Nanobody mutations against a DUF192 domain-containing protein

The surface this nanobody covers on its target, a DUF192 domain-containing protein from unclassified Candidatus Micrarchaeota, consists of a short helical stretch and several loops, with aromatic residues beside polar ones. Every structure and binding effect here is computed rather than measured.

Target: MVQVRKKANKRVLWPYCATASTHFRKMKGIMFKKAFEPLLFDFDEEGTRRNAIHSFFCPQFDAVFLDSSKKIVDVIPQIKPWNPFIVPAKPARYLIETPAGDAKRVRVKIGMQLEWK

Starting nanobody: QVKLQQSGGGLVQPGGSLRLSCAASESISSFNFIGWYRQAPGNQRELVATIARAGITYYADSVKGRFTISRDNAKNTVYLQMNNLEPGDTAVYYCNLARLTSKGTPYNYWGQGTQVTVSS

Backbone model:
Amino acid sequence: MVQVRKKANKRVLWPYCATASTHFRKMKGIMFKKAFEPLLFDFDEEGTRRNAIHSFFCPQFDAVFLDSSKKIVDVIPQIKPWNPFIVPAKPARYLIETPAGDAKRVRVKIGMQLEWK
Amino acid sequence: QVKLQQSGGGLVQPGGSLRLSCAASESISSFNFIGWYRQAPGNQRELVATIARAGITYYADSVKGRFTISRDNAKNTVYLQMNNLEPGDTAVYYCNLARLTSKGTPYNYWGQGTQVTVSS
């Protein structure tokens, strides 16, 4: 679990964000869940198509993509299930998957610098 | 890479049946998700049916009870049995095979599409 904040003013966006720390957790993500805490992924390398995601068997969610400096580069709200290929618009290193509507609730914007510990 | 060859579409009257086939160039047992999608003119591609590797299935509400997805691992072939067809089922149908990496990245393979037309 990590806390995710806006770097500029330390505003807490997500006080409890799970991390995908195992190969099983990275592969499964939020699949087969009806409710979940925000989930942080590290793709290890920045990219677009190689860091694509899917929504098979997932609840509806928001995807927040960040580059290597932890700056938001794409926000895809309200991803419907059964989408086989979802690609960030700009190269991304990190992804936060949240319950649908959460990206708007916490007011994330492209260009916003985040931090977590 | 993986090649998918579709067959079985065509023109049918309301209430009729069709069976779509999708033959893969390699073992389908290695794919995490297998599915059928459709796209009518002016609409986005939508899920029709999917089956996960473990056998869990899902059907769109509009086809539930009328369509059945199945697979034959020995023949590397996926099927969609479509019964009691309606004019609203008119679309190009696409098979999809999806494989996930250990990091969960999807690789998708699509069939060429086959037209299904339901009209009197």

Numbering runs sequentially along each chain, without an antibody scheme. All mutations are in the binder, and each variant is compared with the reference, the best design so far.

1. Q: True or false: A98V/S102P changes binding very little. A: False; predicted binding improves greatly, and this becomes the reference. The starting design has no reliable pose, but now CDR3's V98 packs against target F56, while P102 grazes target H23 and M27. Valine adds nonpolar surface and proline may stiffen the loop, though neither can be credited separately.

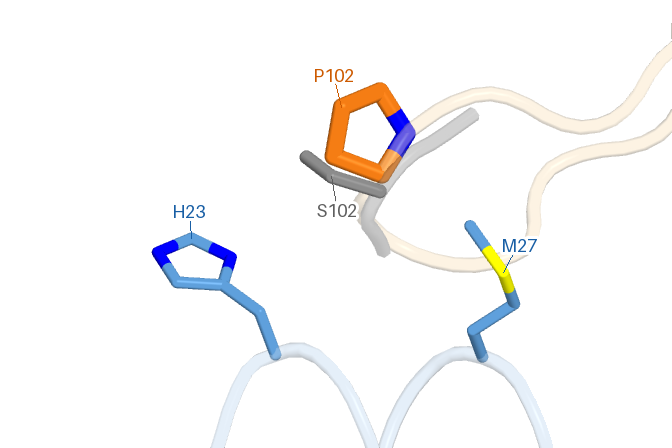
S102P near target H23 and M27, with the old side chain gray, the new one orange and target residues blue. Dashes in these pictures mark polar contacts in a single prediction; a bond that most other predictions lack is treated as absent in the text.

2. Q: Should I expect A52N to boost binding? A: No, expect a steep decline. Both residues at this CDR2 position touch target F57, so the contacts alone do not explain it. A larger, polar amide probably suits that ring less than a methyl group does.

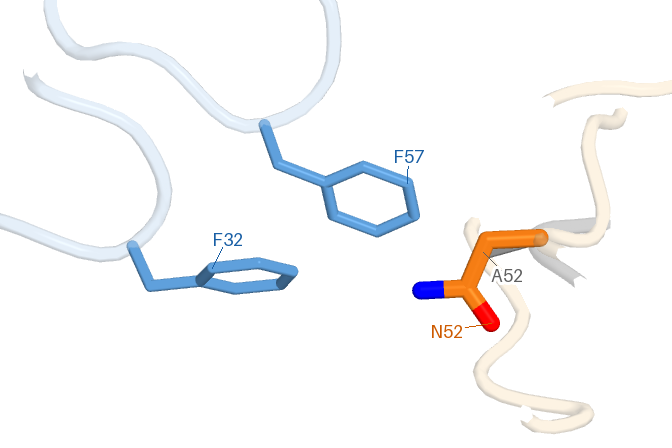
A52N with target F32 and F57.

3. Q: Is L100F an upgrade? A: No, a predicted downgrade. This CDR3 residue keeps target H54 and adds F56, and binder N108 gains target F85. However, binder F33 loses target M31 and H54, and binder A52 loses target F57, suggesting that the bulky ring displaces its neighbors.

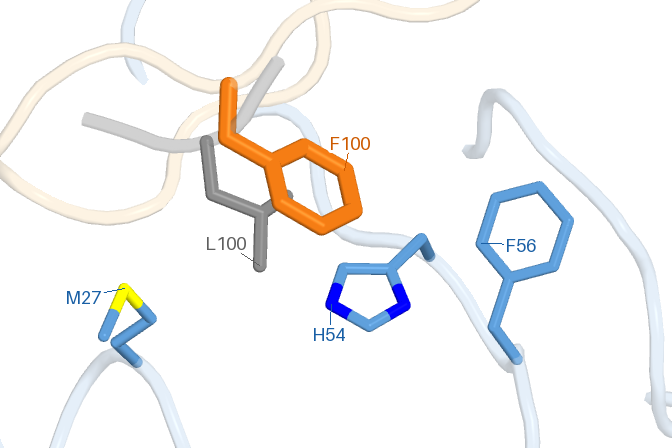
L100F with target M27, H54 and F56.

4. Q: True or false: F33I/I56M changes binding very little. A: False; predicted binding deteriorates sharply. In the reference, CDR1's F33 nestles among target M31, H54, F56 and F57, and CDR2's I56 lies against target F32 and F57. The variant has no dependable pose, and either mutation could be responsible.

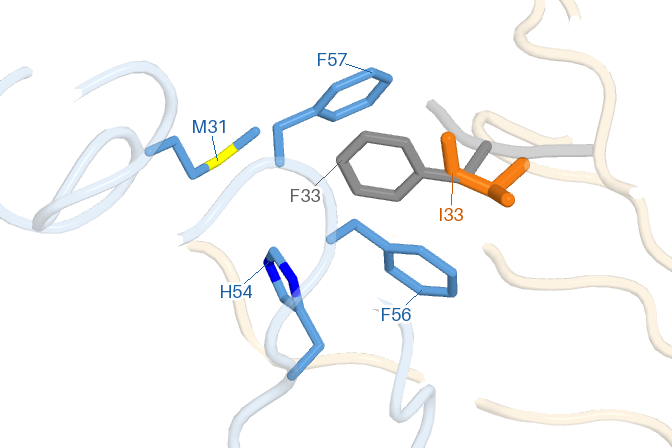
F33I with target M31, H54, F56 and F57.

5. Q: Should I expect Y58E/T101R to boost binding? A: No, expect a large decline. CDR2's Y58 rests on target W82 and CDR3's T101 brushes target M27, whereas the variant cannot be placed with confidence. Charges may fit these nonpolar partners poorly, but the two effects are inseparable.

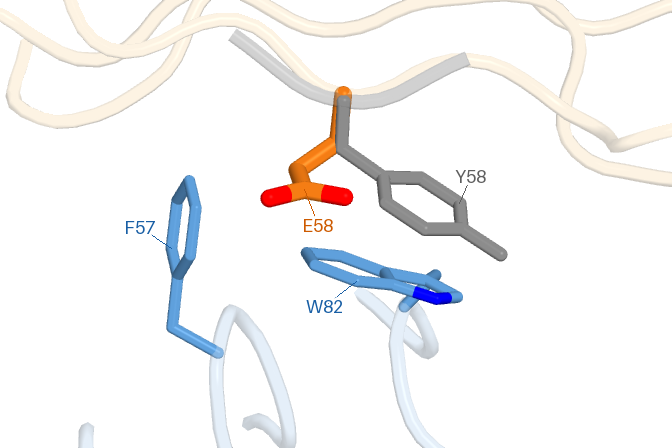
Y58E with target F57 and W82, the variant overlaid on the earlier design's pose.

6. Q: Is F33L an upgrade? A: No, a major predicted downgrade, with no convincing pose. Leucine is still hydrophobic, but it probably cannot reproduce the flat ring's fit among target M31, H54, F56 and F57.

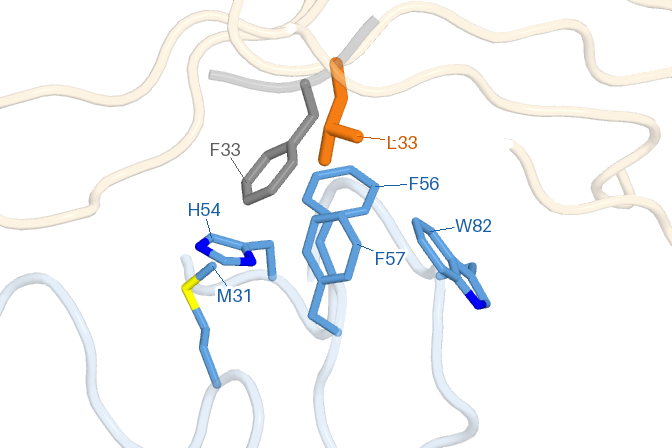
F33L with target M31, H54, F56, F57 and W82.

7. Q: True or false: P106V changes binding very little. A: False; predicted binding improves, giving a new reference. In CDR3, proline touches target A52, I53 and H54, while valine touches I53 and F85. Binder N96 and V98 gain target P84, and binder N108 gains target F85. Binder Y37 loses target P84, and binder T105 and N108 lose hydrogen bonds to the backbone of target R50 and P84, respectively. Removing proline's constraint may let the loop settle more favorably.

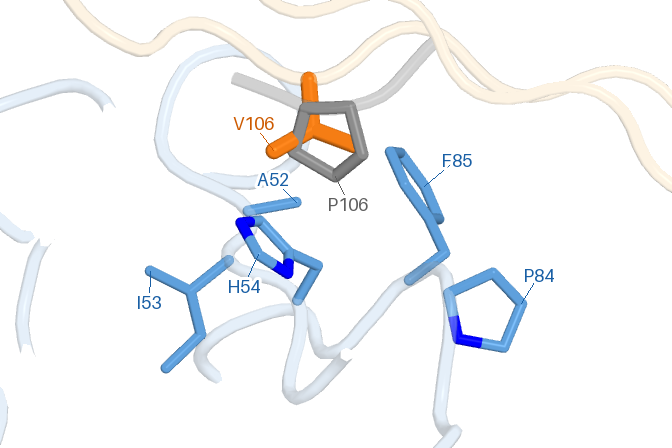
P106V with target A52, I53, H54, P84 and F85.

8. Q: Should I expect T105E to boost binding? A: No, expect a severe decline. CDR3's T105 only skims target R50, and although glutamate could in principle pair with arginine, the pose becomes uncertain. The longer, charged side chain may not fit, but such a light contact explains little.

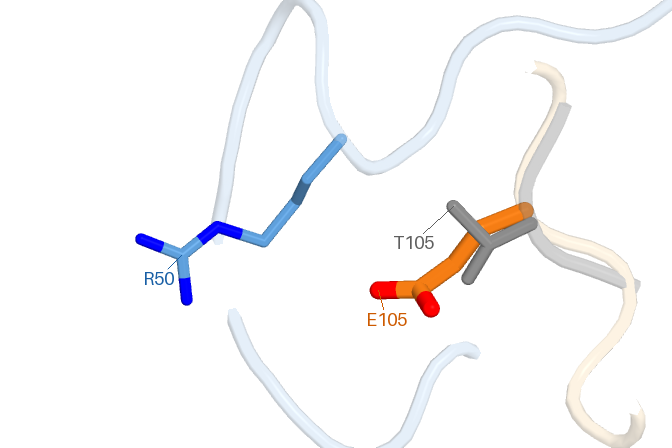
T105E with target R50.

9. Q: Is Y58P/N96F an upgrade? A: No, a large predicted downgrade. Binder Y58 lies on target W82 and N96, at the base of CDR3, on target P84, but the variant lacks a trustworthy pose. Proline could distort its strand, or phenylalanine could crowd the interface.

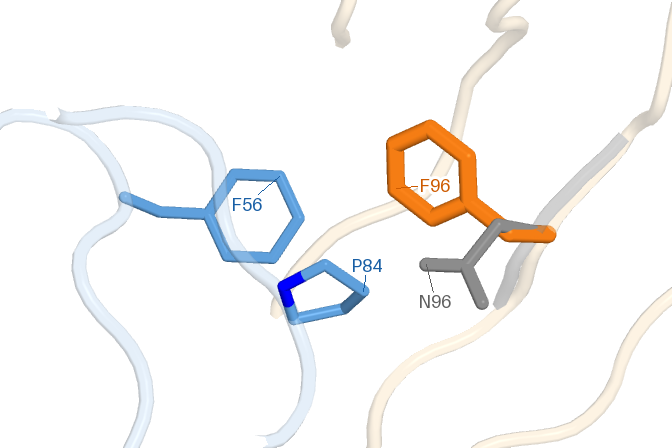
N96F with target F56 and P84, the variant overlaid on the earlier design's pose.

10. Q: True or false: V98I/L100I changes binding very little. A: False; predicted binding deteriorates greatly, and no clear pose remains. Binder V98 fits against target F56 and P84, and binder L100 against target H54. An extra carbon and a shifted branch are modest changes, so shape likely matters at one or both sites.

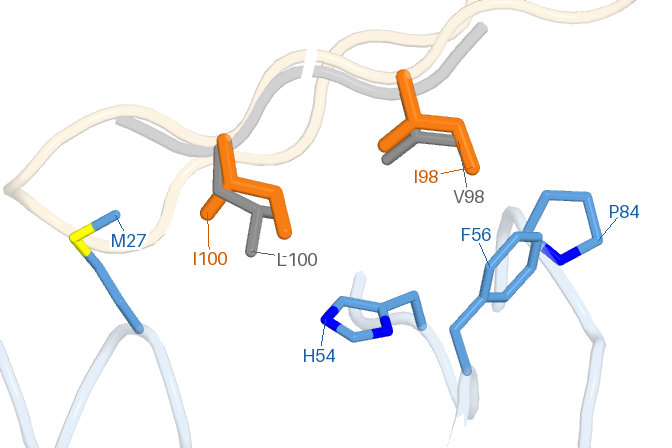
V98I/L100I with target M27, H54, F56 and P84.

11. Q: Should I expect F33M to boost binding? A: No, expect a sharp decline, again without a reliable pose. Flexible methionine fails as leucine does, which suggests that the pocket of target M31, H54, F56 and F57 prefers an aromatic ring.

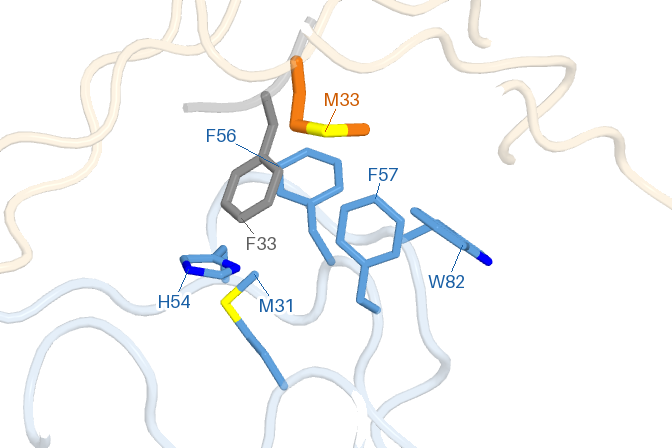
F33M with target M31, H54, F56, F57 and W82.

12. Q: Is V106F an upgrade? A: No, a substantial predicted downgrade. Binder V106 tucks against target I53 and F85, whereas phenylalanine leaves the pose unresolved. Since proline and valine both fit, the space probably admits only compact side chains.

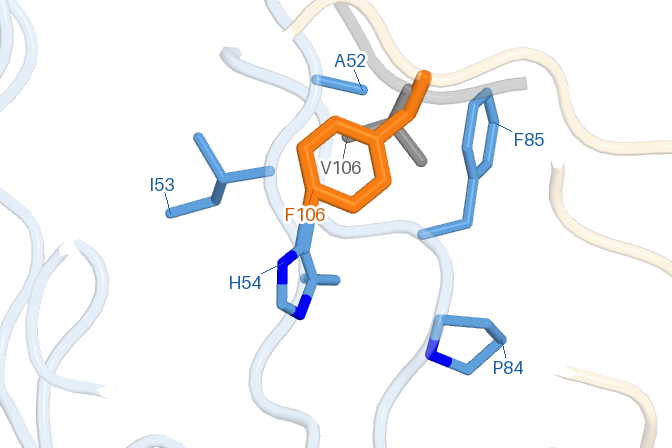
V106F with target A52, I53, H54, P84 and F85.

13. Q: True or false: N96D changes binding very little. A: False; predicted binding deteriorates. Aspartate still touches target P84, and binder Y37 even regains that contact. With shape nearly unchanged, the likely cost is a negative charge beside a nonpolar ring.

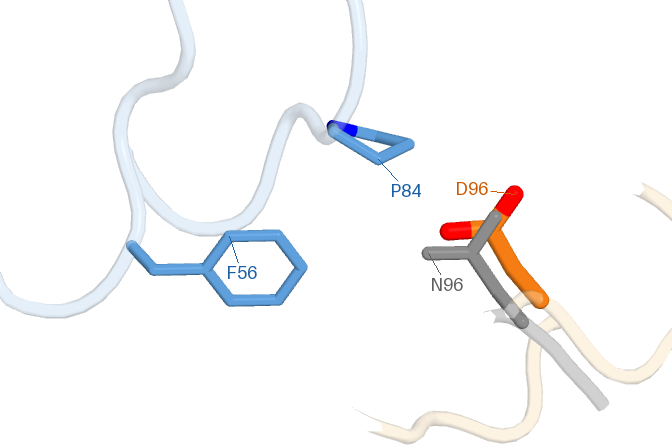
N96D with target F56 and P84.

14. Q: Should I expect L100M to boost binding? A: No, expect a large decline. Leucine sits against target H54, while the methionine variant has no credible pose. Both are hydrophobic, so leucine's particular shape seems to count.

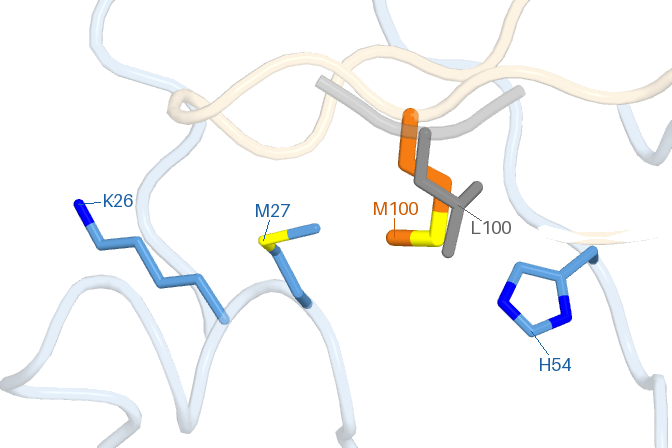
L100M with target K26, M27 and H54.

15. Q: Is L100N an upgrade? A: No, a predicted downgrade, though milder than with methionine. Asparagine only grazes target M27 and H54, while binder T105 gains packing and a hydrogen bond to the backbone at target R50. Its leucine-like branching may preserve the pose while its polar end packs less well.

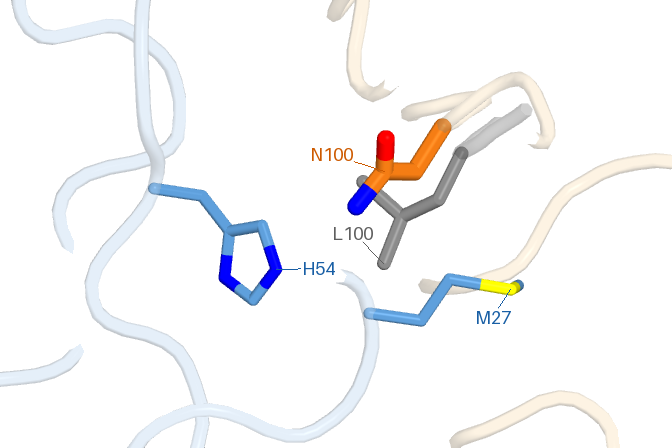
L100N with target M27 and H54.

16. Q: True or false: T101N changes binding very little. A: False; predicted binding improves, and this becomes the reference. Like threonine, asparagine hardly reaches target M27. The gains lie elsewhere: binder Y37 meets target P84, binder P102 settles on target H23, and binder K103 on target F43. The effect is probably indirect, through CDR3's conformation.

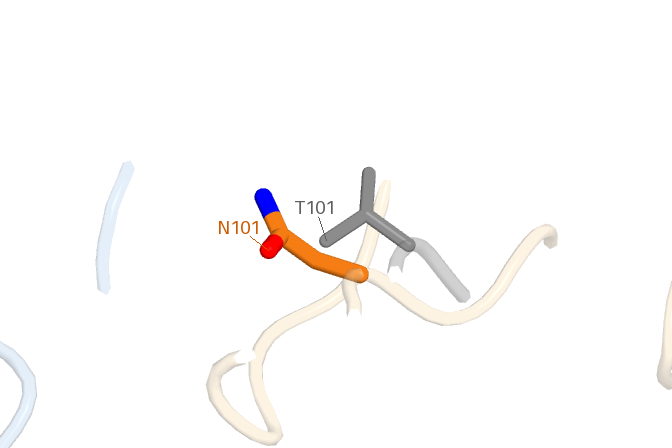
T101N, with no target residue close enough to be drawn.

The best design overall carries A98V/T101N/S102P/P106V. It has a confidently modelled interface and is predicted to bind far better than the start.

Final nanobody: QVKLQQSGGGLVQPGGSLRLSCAASESISSFNFIGWYRQAPGNQRELVATIARAGITYYADSVKGRFTISRDNAKNTVYLQMNNLEPGDTAVYYCNLVRLNPKGTVYNYWGQGTQVTVSS

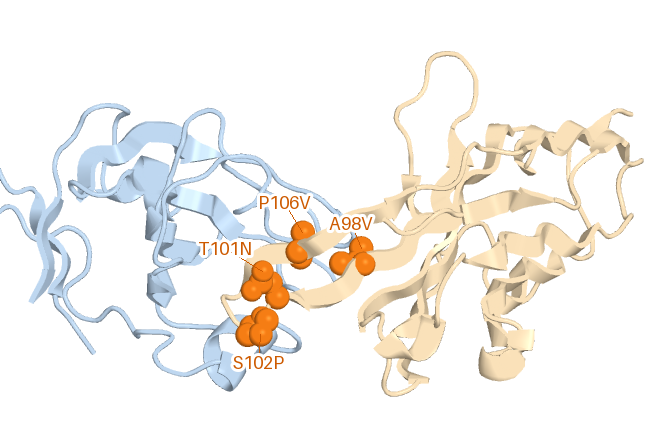
The final complex, with the target pale blue, the binder pale orange and side chains that differ from the start as orange spheres.

What does this target want? The predictions favor close-fitting, mostly nonpolar cover for its aromatic loops. Binder position 33 wants phenylalanine against target M31, H54, F56 and F57. Binder 52 favors small alanine beside target F57, and binder 100 favors leucine against target M27 and H54. Binder 106 favors compact valine, which in the final model packs on target A52, I53, H54 and F85 and forms a backbone-to-backbone hydrogen bond with target A52.

Binder V98 on target F56 and P84, I56 on target F32 and F57, and Y58 on target W82 also carry the interface, though none is mutated alone. Framework residues Y37, L47 and W110 of the binder add cover around target W82 and P84.

Among polar residues, the predictions favor neutral asparagine at binder 96 and 101, and threonine at binder 105, which hydrogen-bonds to the backbone of target R50 while binder K103 bonds to target N51. They argue against acids at binder 96 or 105, large rings at 100 or 106, asparagine at 52, and replacing F33 or L100 with another residue merely because it is hydrophobic.